Scientist: The target is ribosome silencing factor from Acholeplasma: MQLLQQTIEILEKINAQDITVYEFLEKSPFYDYFVVATVNERASQSAVGYFNETLKSSIKQVEGKGQTGWLLIDLGDIVVHLFGEKDREFYGFDKRFMELKKKI

The starting design is a 93-residue minibinder: MSLREQFNAILYKYRGTLSDDGLEDKAHEFIRKVVDEVFPDASDDEKEEMFEKVKDSVDAEYEELDGNVNSPPIYPFIVVALSKVYNEYKKQQ

Predicted starting complex, target first:
């Protein structure tokens, strides 16, 4: 739970929008949470630096670029998905994972 | 090594398979490799069934996206489908 709160605080600091948490109702062998947020290009380009500032030891992998409008930051128990606004709508994470949505 | 660490190591081992051209075929290859290792005690018939369930879920995502899914977005769809199949298998054990 502390890692989730720290993740949300970092995303708020970079002005990410529509921060949404999906919780695996049955424990997944892979992850506890997906955290999805909308970012512009500037926030996307700076996001990894902000995660490195406080959560560097938690970062397992970073994938993607602003060019695709999708950035994945793997924190082990949490996977963060940062999308541009149109890319978030296109890939449809919110529709596909609706049943897992956690109230925050 | 915990079970989660073991399973994440399996996913990471094959994650490079999901790059670039021919993404759908590479996704199927990735799914098969991961299913074989995540369920080492499953019979060949059980592994094939689990592979087909994960593959069909991912193929449905491709159909909905008109085949334009890039490698990075497909990975979460695979992991969610695999988690569901794993939990179903575990309940039957």

Where do they meet?

Colleague: Binder helix 1 lies against the target's loop around Phe30. Helices 3 and 4 cover a target patch that includes Trp70, Tyr91, Phe93 and Arg96. All structures and binding outcomes here are computed, not measured.

Scientist: Would changing binder arginine 4 to glutamate and serine 83 to aspartate disrupt binding?

Colleague: Yes, predicted binding weakens, and no reliable pose emerges. Arg4 originally forms salt bridges with target Asp32 and Asp77, while Ser83 hydrogen-bonds to target Ser28. Charge repulsion is plausible, though neither replacement is isolated.

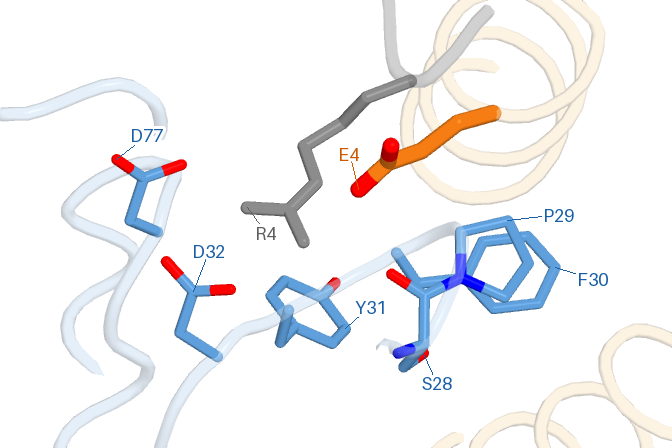
Arginine 4 (gray) to glutamate (orange), overlaid on the earlier pose, with target residues including Asp32 and Asp77 in blue. The close-ups each come from a single predicted structure, whose polar contacts are dashed; the discussion ignores those that don't recur across predictions.

Scientist: True or false: arginine 4 to tryptophan, leucine 82 to lysine and asparagine 87 to tyrosine together strengthen binding.

Colleague: False; modelled binding gets weaker, and the binder's placement is uncertain. Losing Arg4's salt bridges may hurt, as may putting a charge where Leu82 touches target Phe30.

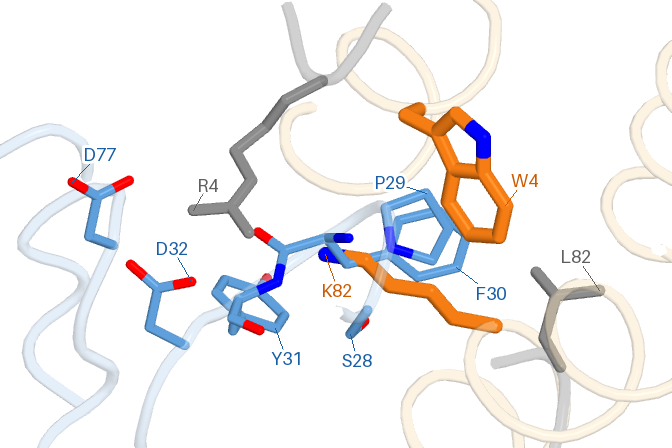
Arginine 4 to tryptophan and leucine 82 to lysine, overlaid on the earlier pose near target Phe30, Asp32 and Asp77.

Scientist: Does the asparagine variant, lysine 26 to asparagine, bind more tightly or more loosely?

Colleague: More tightly, by prediction, so it becomes the running best. Neither side chain holds a target contact from helix 2. Binder Asn8 gains a hydrogen bond to target Tyr31, but the cause is unclear.

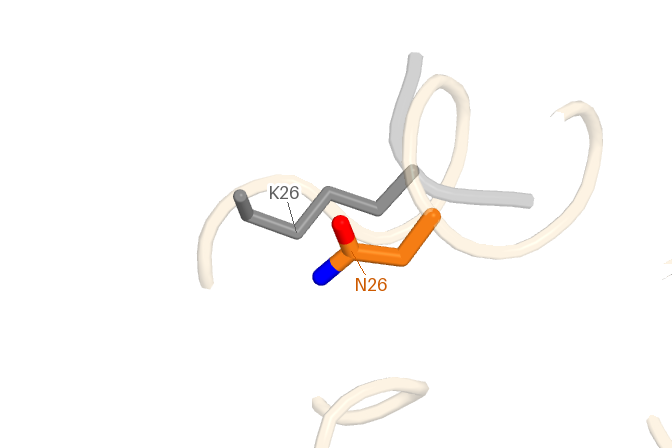
Lysine 26 to asparagine, with no target residue close enough to draw.

Scientist: Describe the predicted effect of proline 73 to glycine, proline 76 to threonine and tyrosine 86 to tryptophan.

Colleague: Improvement. It is large, and all three helix 4 replacements carry forward. Gly73 gives up proline's contacts with target Phe83 and Tyr91. Thr76 sits among target Phe34, Trp70, His81 and Phe93, and position 86 still touches target Pro29. Removing prolines may relax the helix, but the credit cannot be divided.

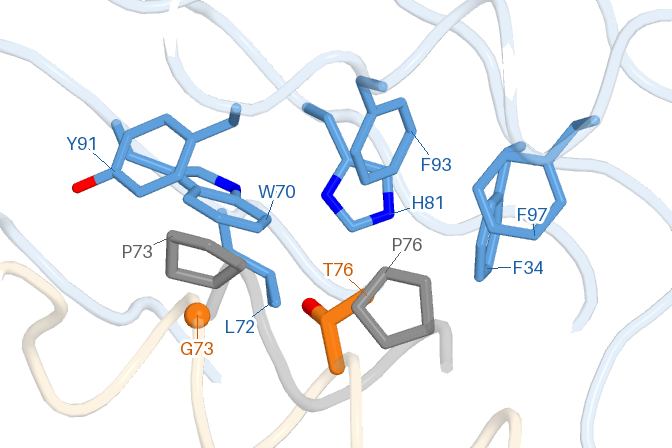
Proline 76 to threonine and proline 73 to glycine, near target Phe34, Trp70 and His81.

Scientist: Would threonine 76 to alanine strengthen the grip?

Colleague: No, it weakens the predicted grip. Alanine still reaches target Trp70 and Phe93 but loses Phe34 and His81, probably underfilling this pocket.

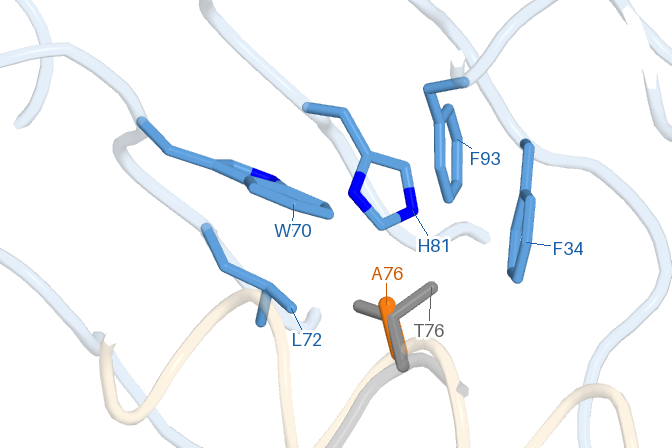
Threonine 76 to alanine, near target Phe34, Trp70, His81 and Phe93.

Scientist: Would arginine 4 to phenylalanine with threonine 76 to glycine disrupt binding?

Colleague: Yes, predicted binding falls sharply, with no dependable pose. Phenylalanine cannot pair with the target's aspartates, and glycine has no side chain for the pocket. Either could contribute.

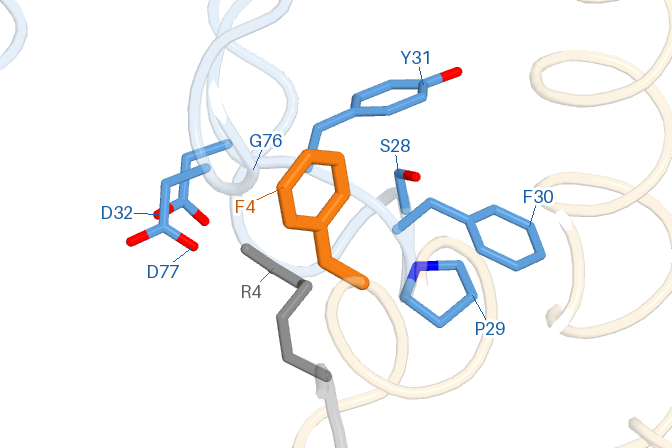
Arginine 4 to phenylalanine, overlaid on the earlier pose near target Phe30, Asp32 and Asp77.

Scientist: True or false: threonine 76 to tyrosine strengthens binding.

Colleague: False; computed binding is far weaker. Tyrosine keeps threonine's partners and adds target Phe97, yet binder Arg4 loses target Pro29 and binder Phe77 loses target Arg96. The ring may be too bulky, shifting the interface.

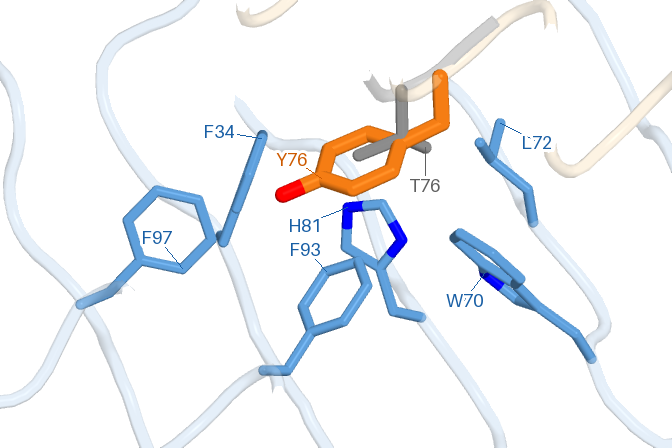
Threonine 76 to tyrosine, near target Phe34, Trp70, Phe93 and Phe97.

Scientist: With asparagine 8 to leucine, is binding tighter or looser than for the running best?

Colleague: Tighter, as modelled, and it is kept. This helix 1 position trades a hydrogen bond to target Phe30's backbone for contact with target Gly76, while still resting against Phe30. A nonpolar side chain may fit snugly there.

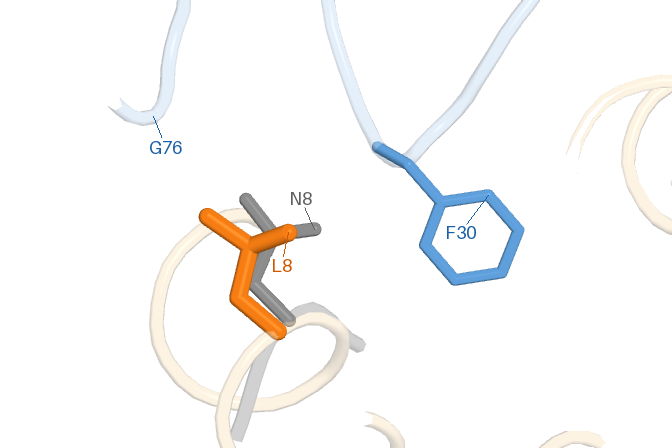
Asparagine 8 to leucine, near target Phe30 and Gly76.

Scientist: What is predicted for proline 72 to alanine with tryptophan 86 to tyrosine?

Colleague: Improvement. Both carry forward. Ala72, early in helix 4, keeps target Glu63 and Trp70 but releases Gly64 and Leu72, while Tyr86 stays against target Pro29. Binder Asn70 gains a hydrogen bond to target Trp70's backbone, so the adjoining loop may settle better.

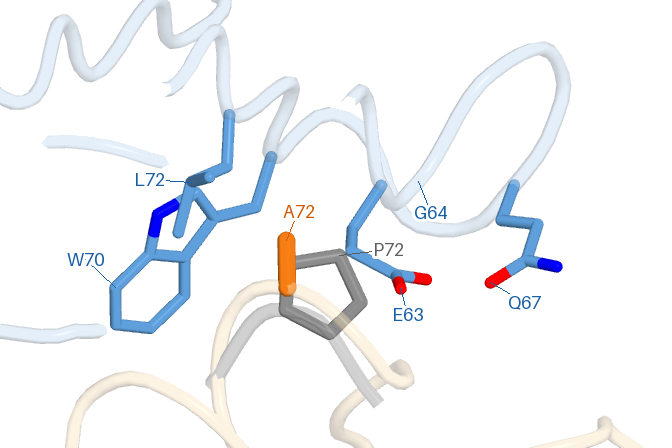
Proline 72 to alanine, near target Glu63, Gly64, Trp70 and Leu72.

Scientist: Would leucine 8 to glutamine with tyrosine 86 to tryptophan strengthen the grip?

Colleague: No, expected binding stays roughly level, and the running best stands. Gln8 hydrogen-bonds to the backbones of target Phe30 and Gly76, perhaps compensating for leucine's packing. Either ring at 86 touches target Pro29.

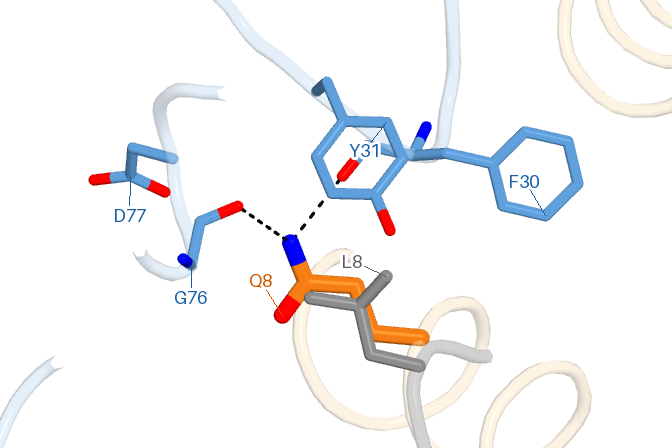
Leucine 8 to glutamine, near target Phe30 and Gly76.

Scientist: Would tyrosine 12 to threonine, arginine 15 to lysine and glycine 73 to methionine disrupt binding?

Colleague: Yes, severely, in the prediction. On helix 1, Thr12 loses tyrosine's contacts with target Lys60 and Gln61 and its hydrogen bond to Asp74. That may outweigh Lys15's salt bridge to target Glu63 and Met73's packing against target Trp70 and Tyr91, although methionine might also crowd the site.

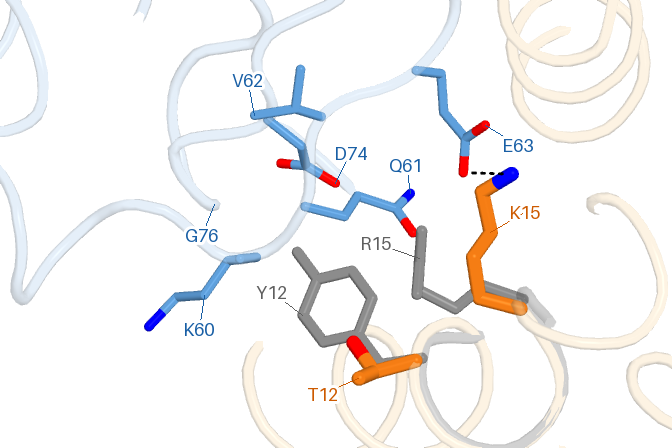
Arginine 15 to lysine and tyrosine 12 to threonine, near target Lys60, Gln61, Glu63 and Asp74.

Scientist: True or false: glutamate 61 to glutamine with tyrosine 75 to glutamate strengthens binding.

Colleague: False; predicted binding is much weaker. On helix 3, position 61's salt bridge to target Arg96 becomes a hydrogen bond. On helix 4, Glu75 loses tyrosine's packing and hydrogen bond with target Gln61. Both losses could matter.

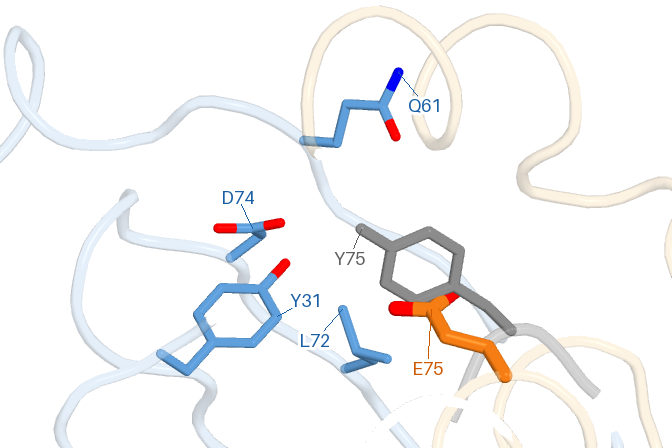
Tyrosine 75 to glutamate, near target Tyr31, Gln61, Leu72 and Asp74.

Scientist: Does aspartate 20 to arginine with asparagine 70 to glutamine make binding tighter or looser?

Colleague: Far looser, as computed. Both lie in binder loops. Arg20 loses aspartate's hydrogen bond to target Gln67. Gln70 keeps the bond to target Trp70's backbone and adds one to Tyr91, but binder Val69 loses that tyrosine, suggesting a shifted loop.

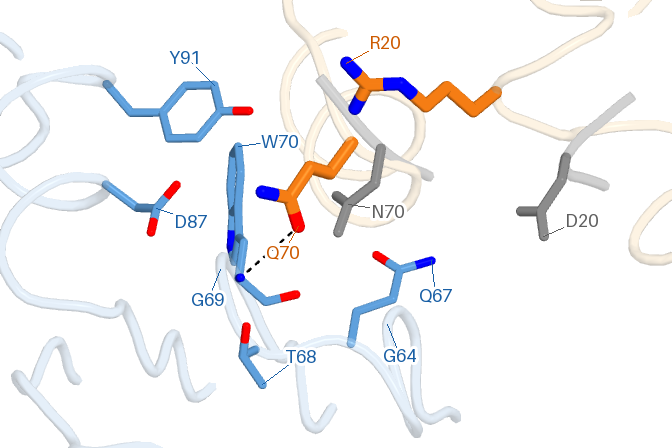
Asparagine 70 to glutamine and aspartate 20 to arginine, near target Gln67, Trp70 and Tyr91.

Scientist: Give a verdict on the predicted effect of asparagine 87 to histidine.

Colleague: None. Binding looks about the same, so Asn87 stays. Late in helix 4, both residues hydrogen-bond to target Lys27's backbone, and histidine's extra packing there apparently adds little.

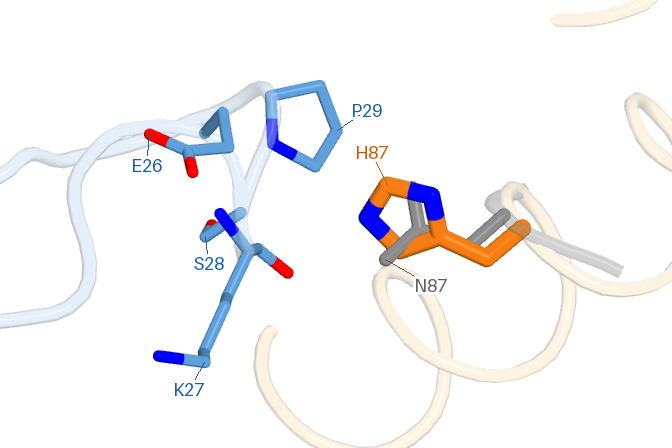
Asparagine 87 to histidine, near target Glu26 and Lys27.

Scientist: Would valine 79 to phenylalanine with valine 80 to leucine strengthen the grip?

Colleague: No, the modelled grip weakens greatly. Phe79 keeps target Tyr31 and adds the target's Asp74 and Val79, while Leu80 keeps target Phe34 and Phe97. However, binder Arg4 loses hydrogen bonds to the backbones of target Ser28 and Pro29. Extra bulk on helix 4 may pry helix 1 away.

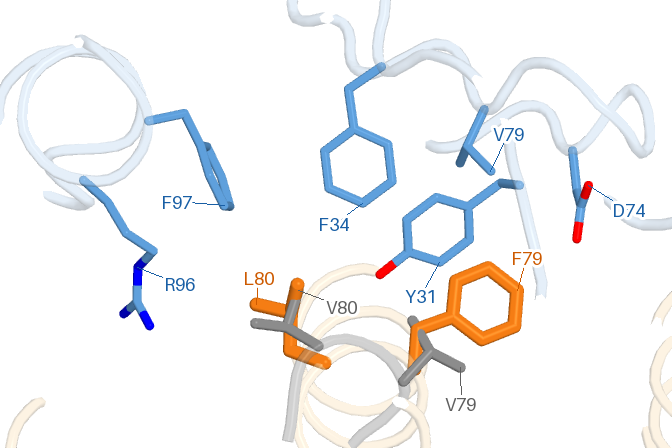
Valine 80 to leucine and valine 79 to phenylalanine, near target Tyr31, Phe34, Asp74 and Phe97.

Scientist: Would glutamate 64 to aspartate with asparagine 68 to arginine disrupt binding?

Colleague: No, predicted binding improves, and both are kept. On helix 3, Glu64 has no lasting contact in the running best, whereas Asp64 forms a salt bridge with target Arg96. In the loop, Arg68 preserves asparagine's contact with target Phe90 and its backbone bond to target Tyr91. The bridge may help, but neither replacement is isolated.

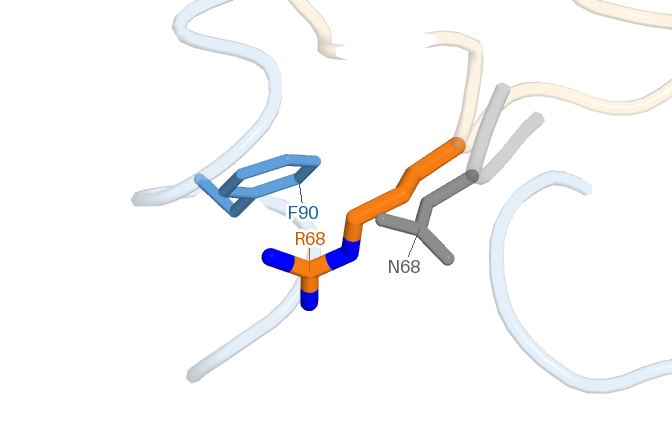
Asparagine 68 to arginine, near target Phe90.

Scientist: Which design is best overall?

Colleague: That last variant, predicted to bind far better than the start: MSLREQFLAILYKYRGTLSDDGLEDNAHEFIRKVVDEVFPDASDDEKEEMFEKVKDSVDAEYEDLDGRVNSAGIYTFIVVALSKVYNEYKKQQ

It carries Leu8, Asn26, Asp64, Arg68, Ala72, Gly73 and Thr76.

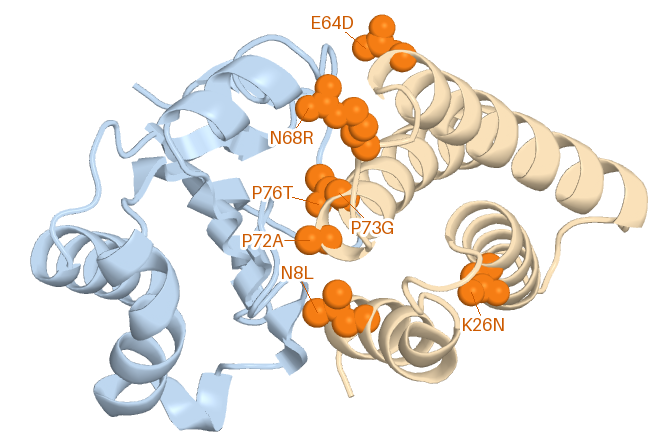
The final complex, with the target pale blue, the binder pale orange and changed side chains as orange spheres.

Scientist: What does this target want from a binder?

Colleague: The predictions favor arginine at binder position 4, facing target Asp32 and Asp77, and nonpolar packing around target Phe30. Leucine suits binder position 8, though glutamine appears tolerated. The target's aromatic pocket favors a modest side chain at binder position 76, where threonine beats both alanine and tyrosine.

Less certainly, since the evidence comes from combined replacements, they favor small non-proline binder residues at 72 and 73, tyrosines at 12 and 75, and valines at 79 and 80. The same goes for acidic residues at 61 and 64 facing target Arg96, and for the binder's loop hydrogen bonds from Asp20 and Asn70. They disfavor removing the charge pairs or adding bulk mid-helix 4, where extra local contacts come with losses elsewhere.